# Substitutions in a minibinder against the methyltransferase RsmD

The surface this binder covers is built around a helix and its neighboring loops, with strands at the edges, and it mixes charged, polar and hydrophobic side chains. It belongs to the 16S rRNA (guanine(966)-N(2))-methyltransferase RsmD from Mycoplasmatota.

Target sequence: MIRIISGKYRHCQIEQPDNKNTRPTMDRVREAIFSSLRMNLEGKIVLDLFSGSGAMAIEAISNYASKAIAIEKNKLVYQTILKNIKKLNISNIETFNMDSISFLTTKINRVFDYIFVDPPYKEYDLLNECLYLISKNNFLDKYGYIIVECDNPTMIKIPKGFMIQKEKKYGKVYVLYLSHIN

The binder has 73 residues and meets the target mainly through its second and third helices.

Starting sequence: FEYYLNGLRLLNEEQLRRVLEVLQDSASYGQEMMAEAREAGDEEAYQFYYDFYQDAMFYIALVEAALRRLAAQ

All structures and effects on binding described here are computed rather than measured, so they may be mistaken. Each design is made from the running best and compared with it.

## Leu23Val

Binder Leu23, in helix 2, rests against target Arg38 and Met39. Shortening it to valine is expected to enhance affinity, and this design becomes the running best.

Val23 keeps the contact with target Met39, while binder Asp55 loses its hydrogen bond to target Ser35 and its salt bridge to Arg38. A smaller hydrophobic side chain may let the helix settle more comfortably, although the contacts alone do not explain the gain.

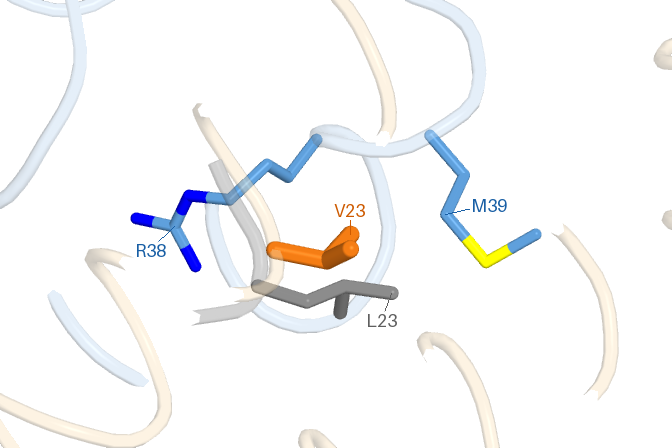
Leu23Val, with the old side chain in gray, the new one in orange, and target Arg38 and Met39 in blue. Each close-up shows one of several predicted models, with close polar atoms joined by dashes; the description keeps to bonds found in a majority of the models.

## Val22Lys/Ser28Glu

In binder helix 2, Val22 nestles among target Arg38, Asn63 and Tyr64, whereas Ser28 only grazes target Arg10. With both positions charged, the design scores far below the running best.

No reliable complex emerges, so there are no new contacts to read. A long, positive lysine beside target Arg38 is a plausible cause, but the glutamate could also contribute.

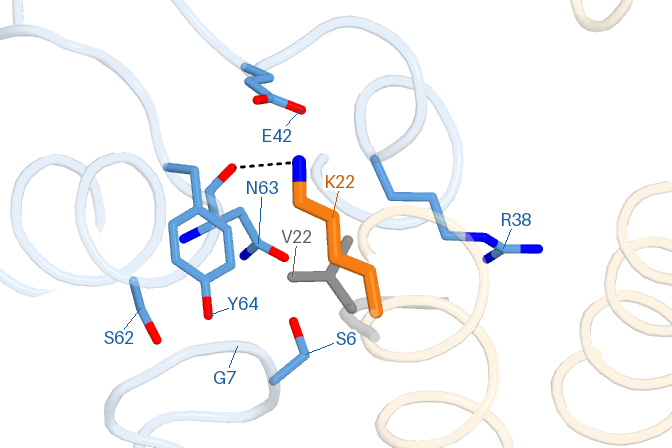
Val22Lys and its target neighbors, including Arg38, Asn63 and Tyr64.

## Tyr59Asn

Binder Tyr59, in helix 3, lies against target Met39. Asparagine here is predicted to be beneficial and is carried forward.

Asn59 still touches the methionine. Elsewhere, binder Tyr3 gains contact with target Tyr143, and binder Tyr4 moves from target Met39 to Asn40. The shorter side chain may ease crowding around Met39, which several binder residues share.

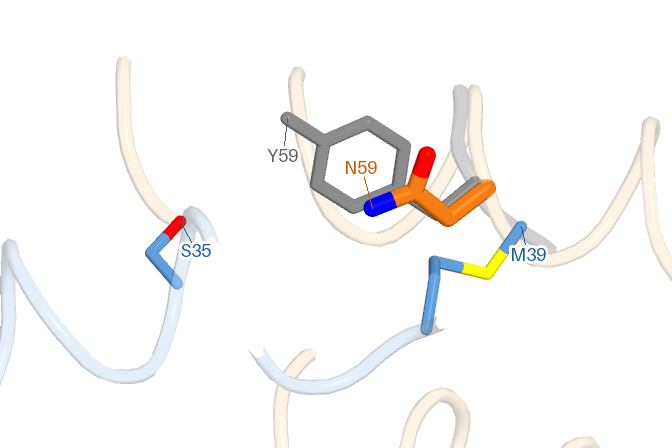
Tyr59Asn beside target Ser35 and Met39.

## Tyr29Arg/Phe52Asn

Binder Tyr29, in helix 2, covers target Arg3, Ile5 and Glu31 and hydrogen-bonds to the glutamate. Binder Phe52, in helix 3, meets target Glu31 and Ser35. Replacing both is expected to reduce affinity.

Arg29 forms a salt bridge with target Glu31 and still touches Ile5, but Asn52 hardly reaches the target. Binder Glu21, Val22 and Asp25 also lose some packing. The new charge pair apparently cannot make up for the lost aromatic surface, though the two substitutions cannot be judged separately here.

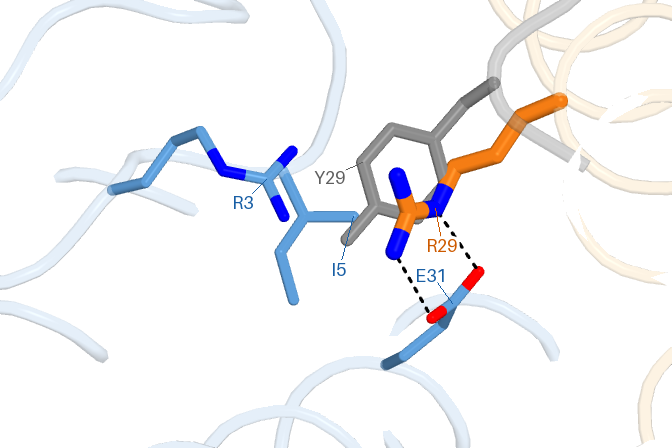
Tyr29Arg with target Arg3, Ile5 and Glu31.

## Val23Thr/Asp25Tyr

In the running best, binder Val23 touches target Arg38 and Met39. Nearby on helix 2, Asp25 lies against target Ser6, hydrogen-bonds to the Gly7 backbone and forms a salt bridge with Arg10. This pair of substitutions is predicted to be strongly deleterious.

Thr23 makes only faint contact. Tyr25 gains a hydrogen bond to target His11 but gives up the backbone bond and the salt bridge. Added polarity at position 23, added bulk at position 25, or both could be responsible.

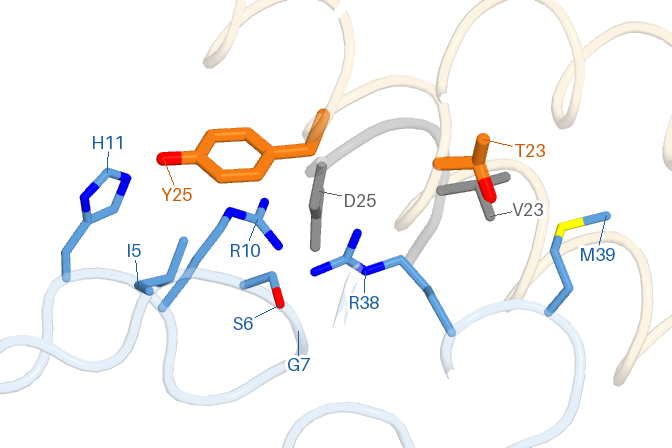
Val23Thr/Asp25Tyr with target residues including Gly7, Arg10, His11, Arg38 and Met39.

## Val23Gly/Phe48Leu

Binder Val23 sits against target Arg38 and Met39, and Phe48, in binder helix 3, against target Arg28, Glu31 and Tyr170. Trimming both is expected to reduce affinity greatly.

The binder cannot be placed on the target with confidence. Glycine removes a side chain and tends to destabilize helices, while leucine lacks the flat face of phenylalanine. Either loss might undermine the interface.

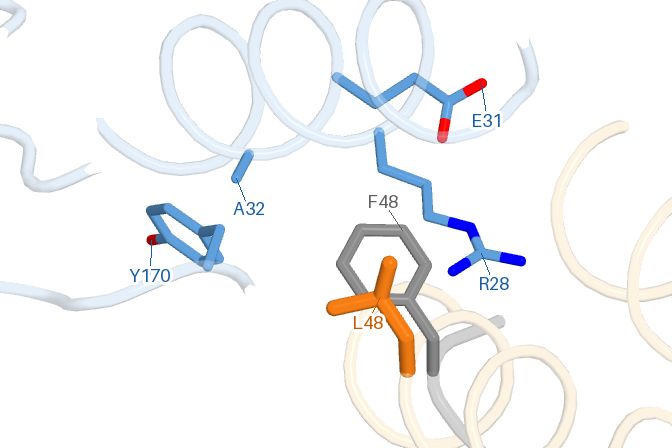
Phe48Leu among target Arg28, Glu31, Ala32 and Tyr170.

## Tyr3Val/Ala45Asp

Tyr3, in the binder's N-terminal loop, contacts target Tyr143 and Tyr145. Binder Ala45, in helix 3, just brushes target Arg28. The combination is predicted to be neutral, and the running best stands.

Val3 has no consistent partner, while Asp45 forms a salt bridge with target Arg28. The loss and gain may cancel, or both may matter little at the edge of the site.

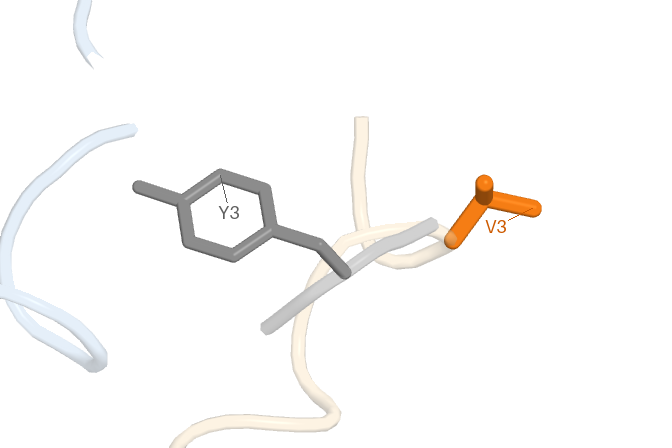
Tyr3Val, with the old binder overlaid on the new pose and no target residue near enough to draw.

## Asn59Arg

Binder Asn59 touches target Met39 from helix 3. An arginine in its place scores far below the running best.

The design yields no dependable bound structure. Arginine is long and would bring positive charge near target Arg38, so crowding or repulsion is a reasonable guess. Crowding would also fit the earlier preference for asparagine over tyrosine.

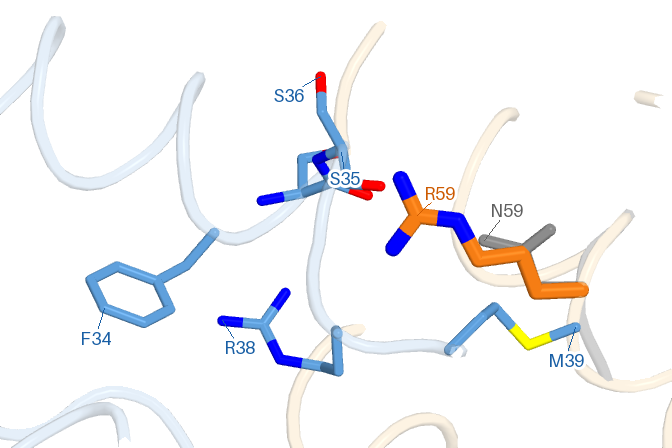
Asn59Arg overlaid on the earlier design's pose, with target residues including Ser35, Arg38 and Met39.

## Tyr3Val

This design changes only binder Tyr3, the loop residue lying against target Tyr143 and Tyr145. Affinity is expected to stay about the same.

Val3 again finds no lasting contact, and binder Glu32 loses its salt bridge with target Arg3. The tyrosine's packing therefore seems dispensable, which suggests that Ala45Asp has little to offset in the paired design.

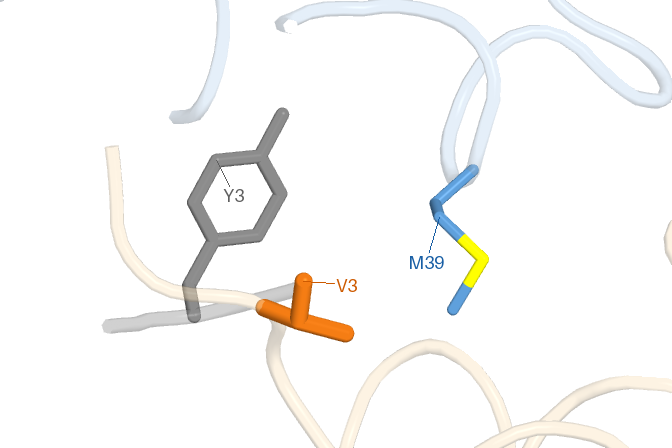
Tyr3Val and target Met39, with the old binder overlaid on the new pose.

## Tyr4Gly/Met33Lys

Binder Tyr4, in the N-terminal loop, leans on target Asn40, and Met33, in binder helix 2, skims target Arg3. The design scores above the running best and takes its place.

Gly4 makes no stable contact, Lys33 only just reaches target Glu31, and binder Glu36 loses its salt bridge with target Arg3. These contacts do not account for the improvement. A freer loop or a weak attraction to the glutamate is possible, but neither substitution can be credited alone.

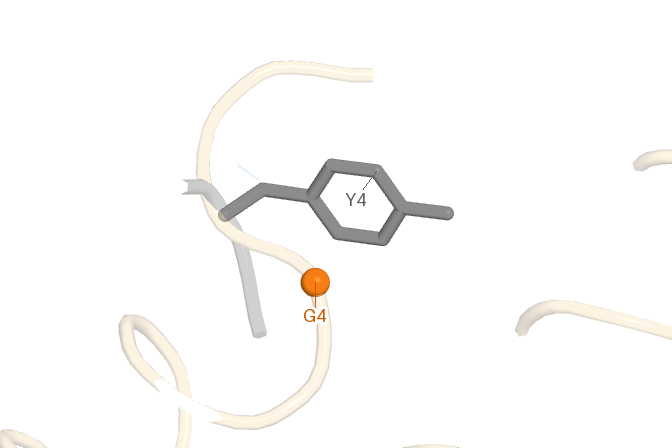
Tyr4Gly, with the old binder overlaid on the new pose and no target residue within drawing range.

## Ser26Trp/Asn59Tyr

Binder Ser26, in helix 2, hydrogen-bonds to target Arg38, while binder Asn59 meets target Met39. Putting aromatic rings at both positions is predicted to be highly deleterious.

Trp26 reaches target Ile5, Phe34 and Glu59, among others, and hydrogen-bonds to Ser6 and Asn63. Binder Tyr59 touches target Arg38 and Met39, and binder Phe48 loses target Glu31. More contacts need not mean a better fit, since bulky rings may force the helices out of their preferred position. The return to Tyr59 also reverses an earlier gain, so tryptophan cannot take all the blame.

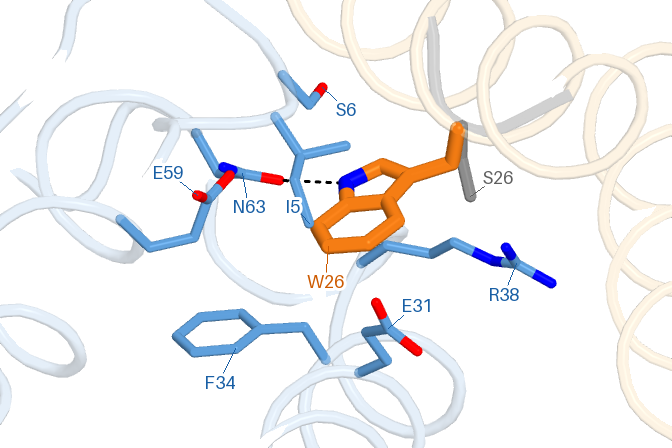
Ser26Trp amid target residues including Ile5, Ser6, Phe34, Arg38 and Asn63.

## Leu8Pro/Gln15Ala

Binder Leu8, in helix 1, contacts target Met39, and binder Gln15, in helix 2, contacts target Glu42. The design scores about level with the running best and is not kept.

Pro8 has no steady hold on the target. Ala15 still touches target Glu42, and binder Arg18 gains packing there. Other binder residues around Met39 may make the leucine unnecessary.

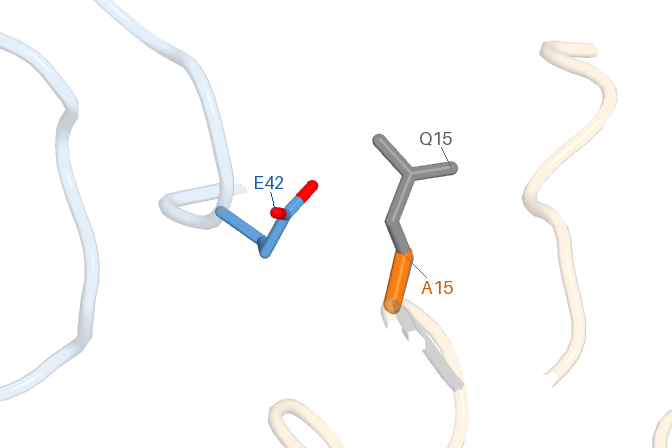
Gln15Ala next to target Glu42.

## Val22Leu

Binder Val22 fits among target Arg38, Asn63 and Tyr64, and leucine lengthens it by a carbon. The substitution is expected to reduce affinity sharply.

Leu22 keeps those partners and also reaches target Gly7, but neighboring binder Glu21 loses both its hydrogen bond and its packing with target Tyr64. The space seems sized for valine, with longer side chains prying the helix away. That reading also fits the design containing Lys22.

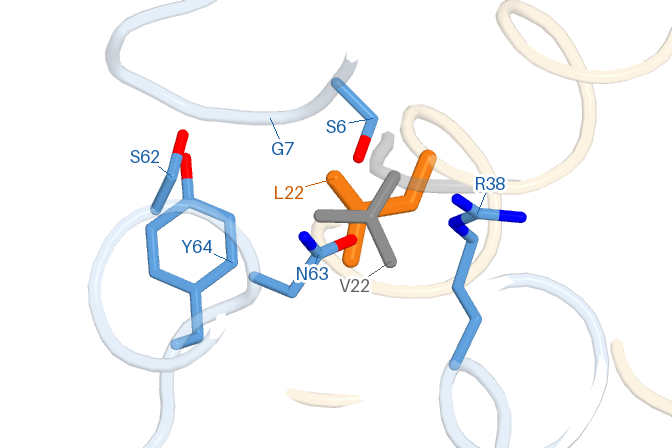
Val22Leu with target residues including Gly7, Arg38, Asn63 and Tyr64.

## Phe52Gln

The ring of binder Phe52 lies over Glu31 and Ser35 on the target helix. Glutamine at this position is predicted to be deleterious.

Gln52 hydrogen-bonds to target Ser35. Meanwhile, target Glu31 gains a hydrogen bond from binder Ser26 but loses its bond to Tyr29 and its contact with Phe48. The phenylalanine probably helps organize the binder's aromatic cluster, a role that neither glutamine nor the earlier asparagine appears to fill.

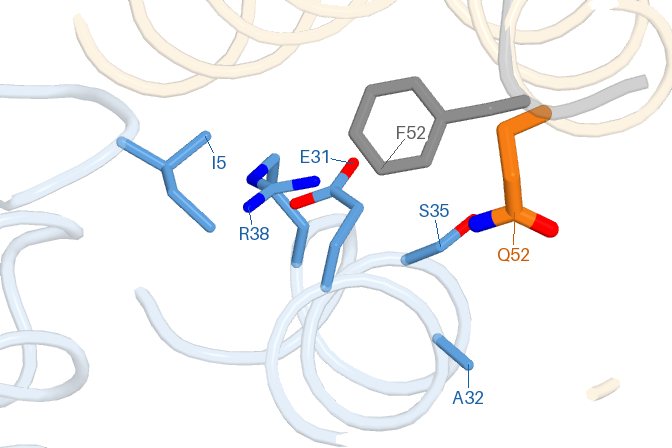
Phe52Gln near target residues including Glu31, Ser35 and Arg38.

## Phe48Lys

Binder Phe48 spans target Arg28, Glu31, Ala32 and Tyr170. With lysine there, the design scores far below the running best.

Lys48 forms a salt bridge with target Glu31 but also sits close to the positive Arg28, and binder Ser26 loses its hydrogen bond to target Arg38. An uncharged ring can lie across oppositely charged neighbors, whereas lysine likely pays for both repulsion and lost packing.

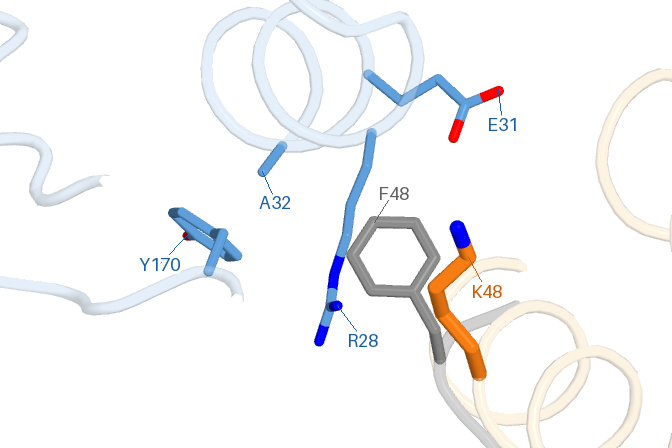
Phe48Lys facing target Arg28, Glu31, Ala32 and Tyr170.

## Leu11Tyr/Glu44Arg

Binder Leu11, in a loop, makes glancing contact with target Glu42, as binder Glu44, in helix 3, does with target Arg28. Together the substitutions are predicted to be neutral, and neither is retained.

Tyr11 lies against target Glu42 and hydrogen-bonds to its backbone, while Arg44 has no regular partner. A hydrogen bond at the rim competes with water and may add little, though opposing effects could also be cancelling.

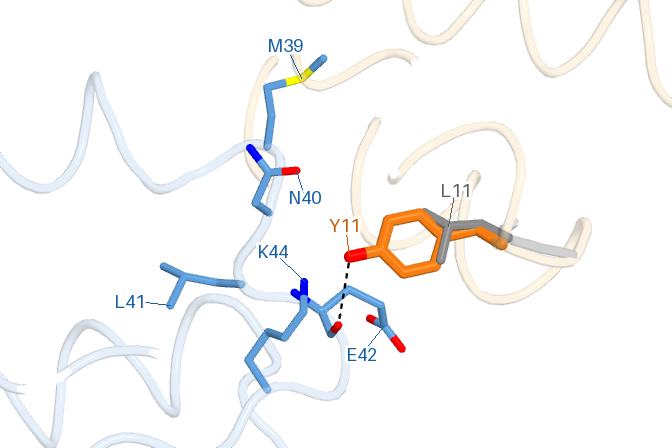
Leu11Tyr alongside target Met39, Asn40, Leu41, Glu42 and Lys44.

## Tyr3Val beside Gly4

In the running best, which now carries Gly4, binder Tyr3 touches target Asn40 and Lys44 and hydrogen-bonds to the lysine. Valine is expected to leave affinity essentially unchanged, so the tyrosine stays.

Val3 scarcely reaches target Asn40, and binder Val19 loses contact with target Glu42. Tyr3 changes partners between designs and is replaceable in each setting, which suggests a loosely held loop.

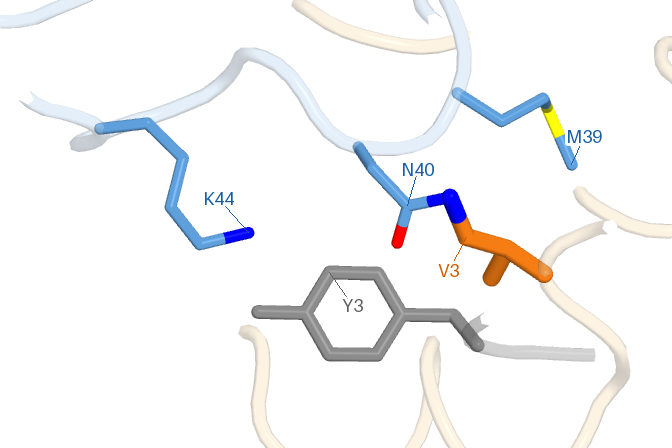
Tyr3Val with target Met39, Asn40 and Lys44.

## Asp25Asn/Leu62Ile

Binder Asp25 touches target Ser6, bonds to the Gly7 backbone and pairs with the charge of Arg10. Binder Leu62, in helix 3, rests on target Met39. This design scores about the same as the running best and does not replace it.

Asn25 loses the salt bridge but keeps the packing and the backbone hydrogen bond, and Ile62 still meets the methionine. Shape and hydrogen bonding may thus matter more than charge at position 25, consistent with the design containing Tyr25.

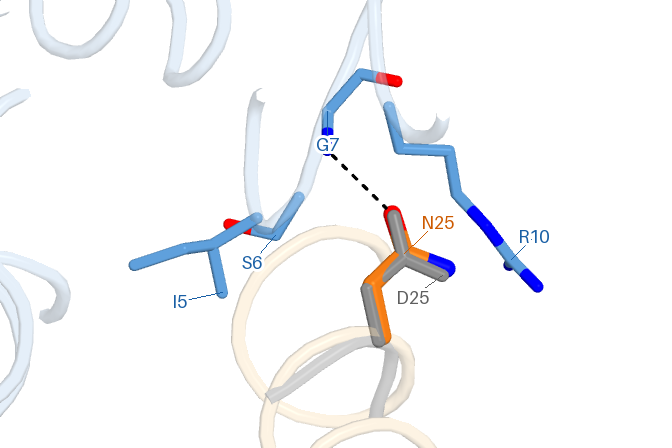
Asp25Asn beside target Ile5, Ser6, Gly7 and Arg10.

## The final design

The overall best carries Tyr4Gly/Leu23Val/Met33Lys/Tyr59Asn. It scores far above the starting design, and its interface is predicted with confidence.

Final sequence: FEYGLNGLRLLNEEQLRRVLEVVQDSASYGQEKMAEAREAGDEEAYQFYYDFYQDAMFNIALVEAALRRLAAQ

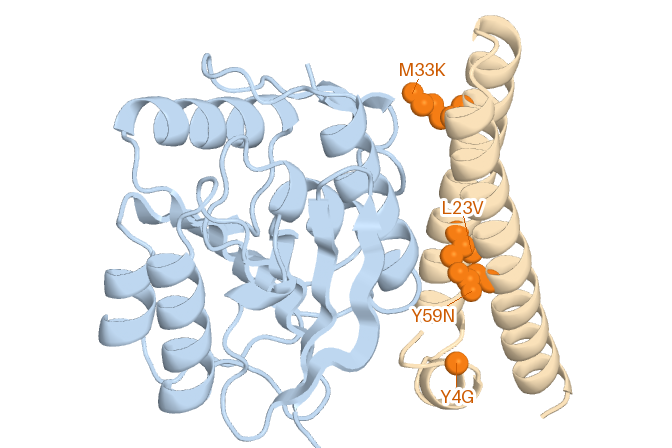
The final complex, with the target in pale blue, the binder in pale orange and the side chains that differ from the start as orange spheres.

## What this target wants from a binder

The predictions favor compact side chains facing target Arg38 and Met39. Binder position 22 does best with valine, and even leucine is strongly disfavored. Valine is preferred to leucine at position 23, and asparagine to tyrosine or arginine at 59. Paired substitutions suggest, less firmly, keeping serine at 26 and avoiding threonine or glycine at 23.

Around target Glu31, the predictions favor aromatic rings: phenylalanine at binder positions 48 and 52, and probably tyrosine at 29. Binder position 25 appears to need a short polar residue, aspartate or asparagine, that can hydrogen-bond to the backbone of target Gly7. Binder position 3 tolerates change, as do 8, 11, 15, 44, 45 and 62 in the pairs tried.

The main things to avoid, according to these predictions, are extra bulk at the center of the interface, positive charge crowded against target Arg28 or Arg38, and giving up aromatic packing for a hydrogen bond or salt bridge.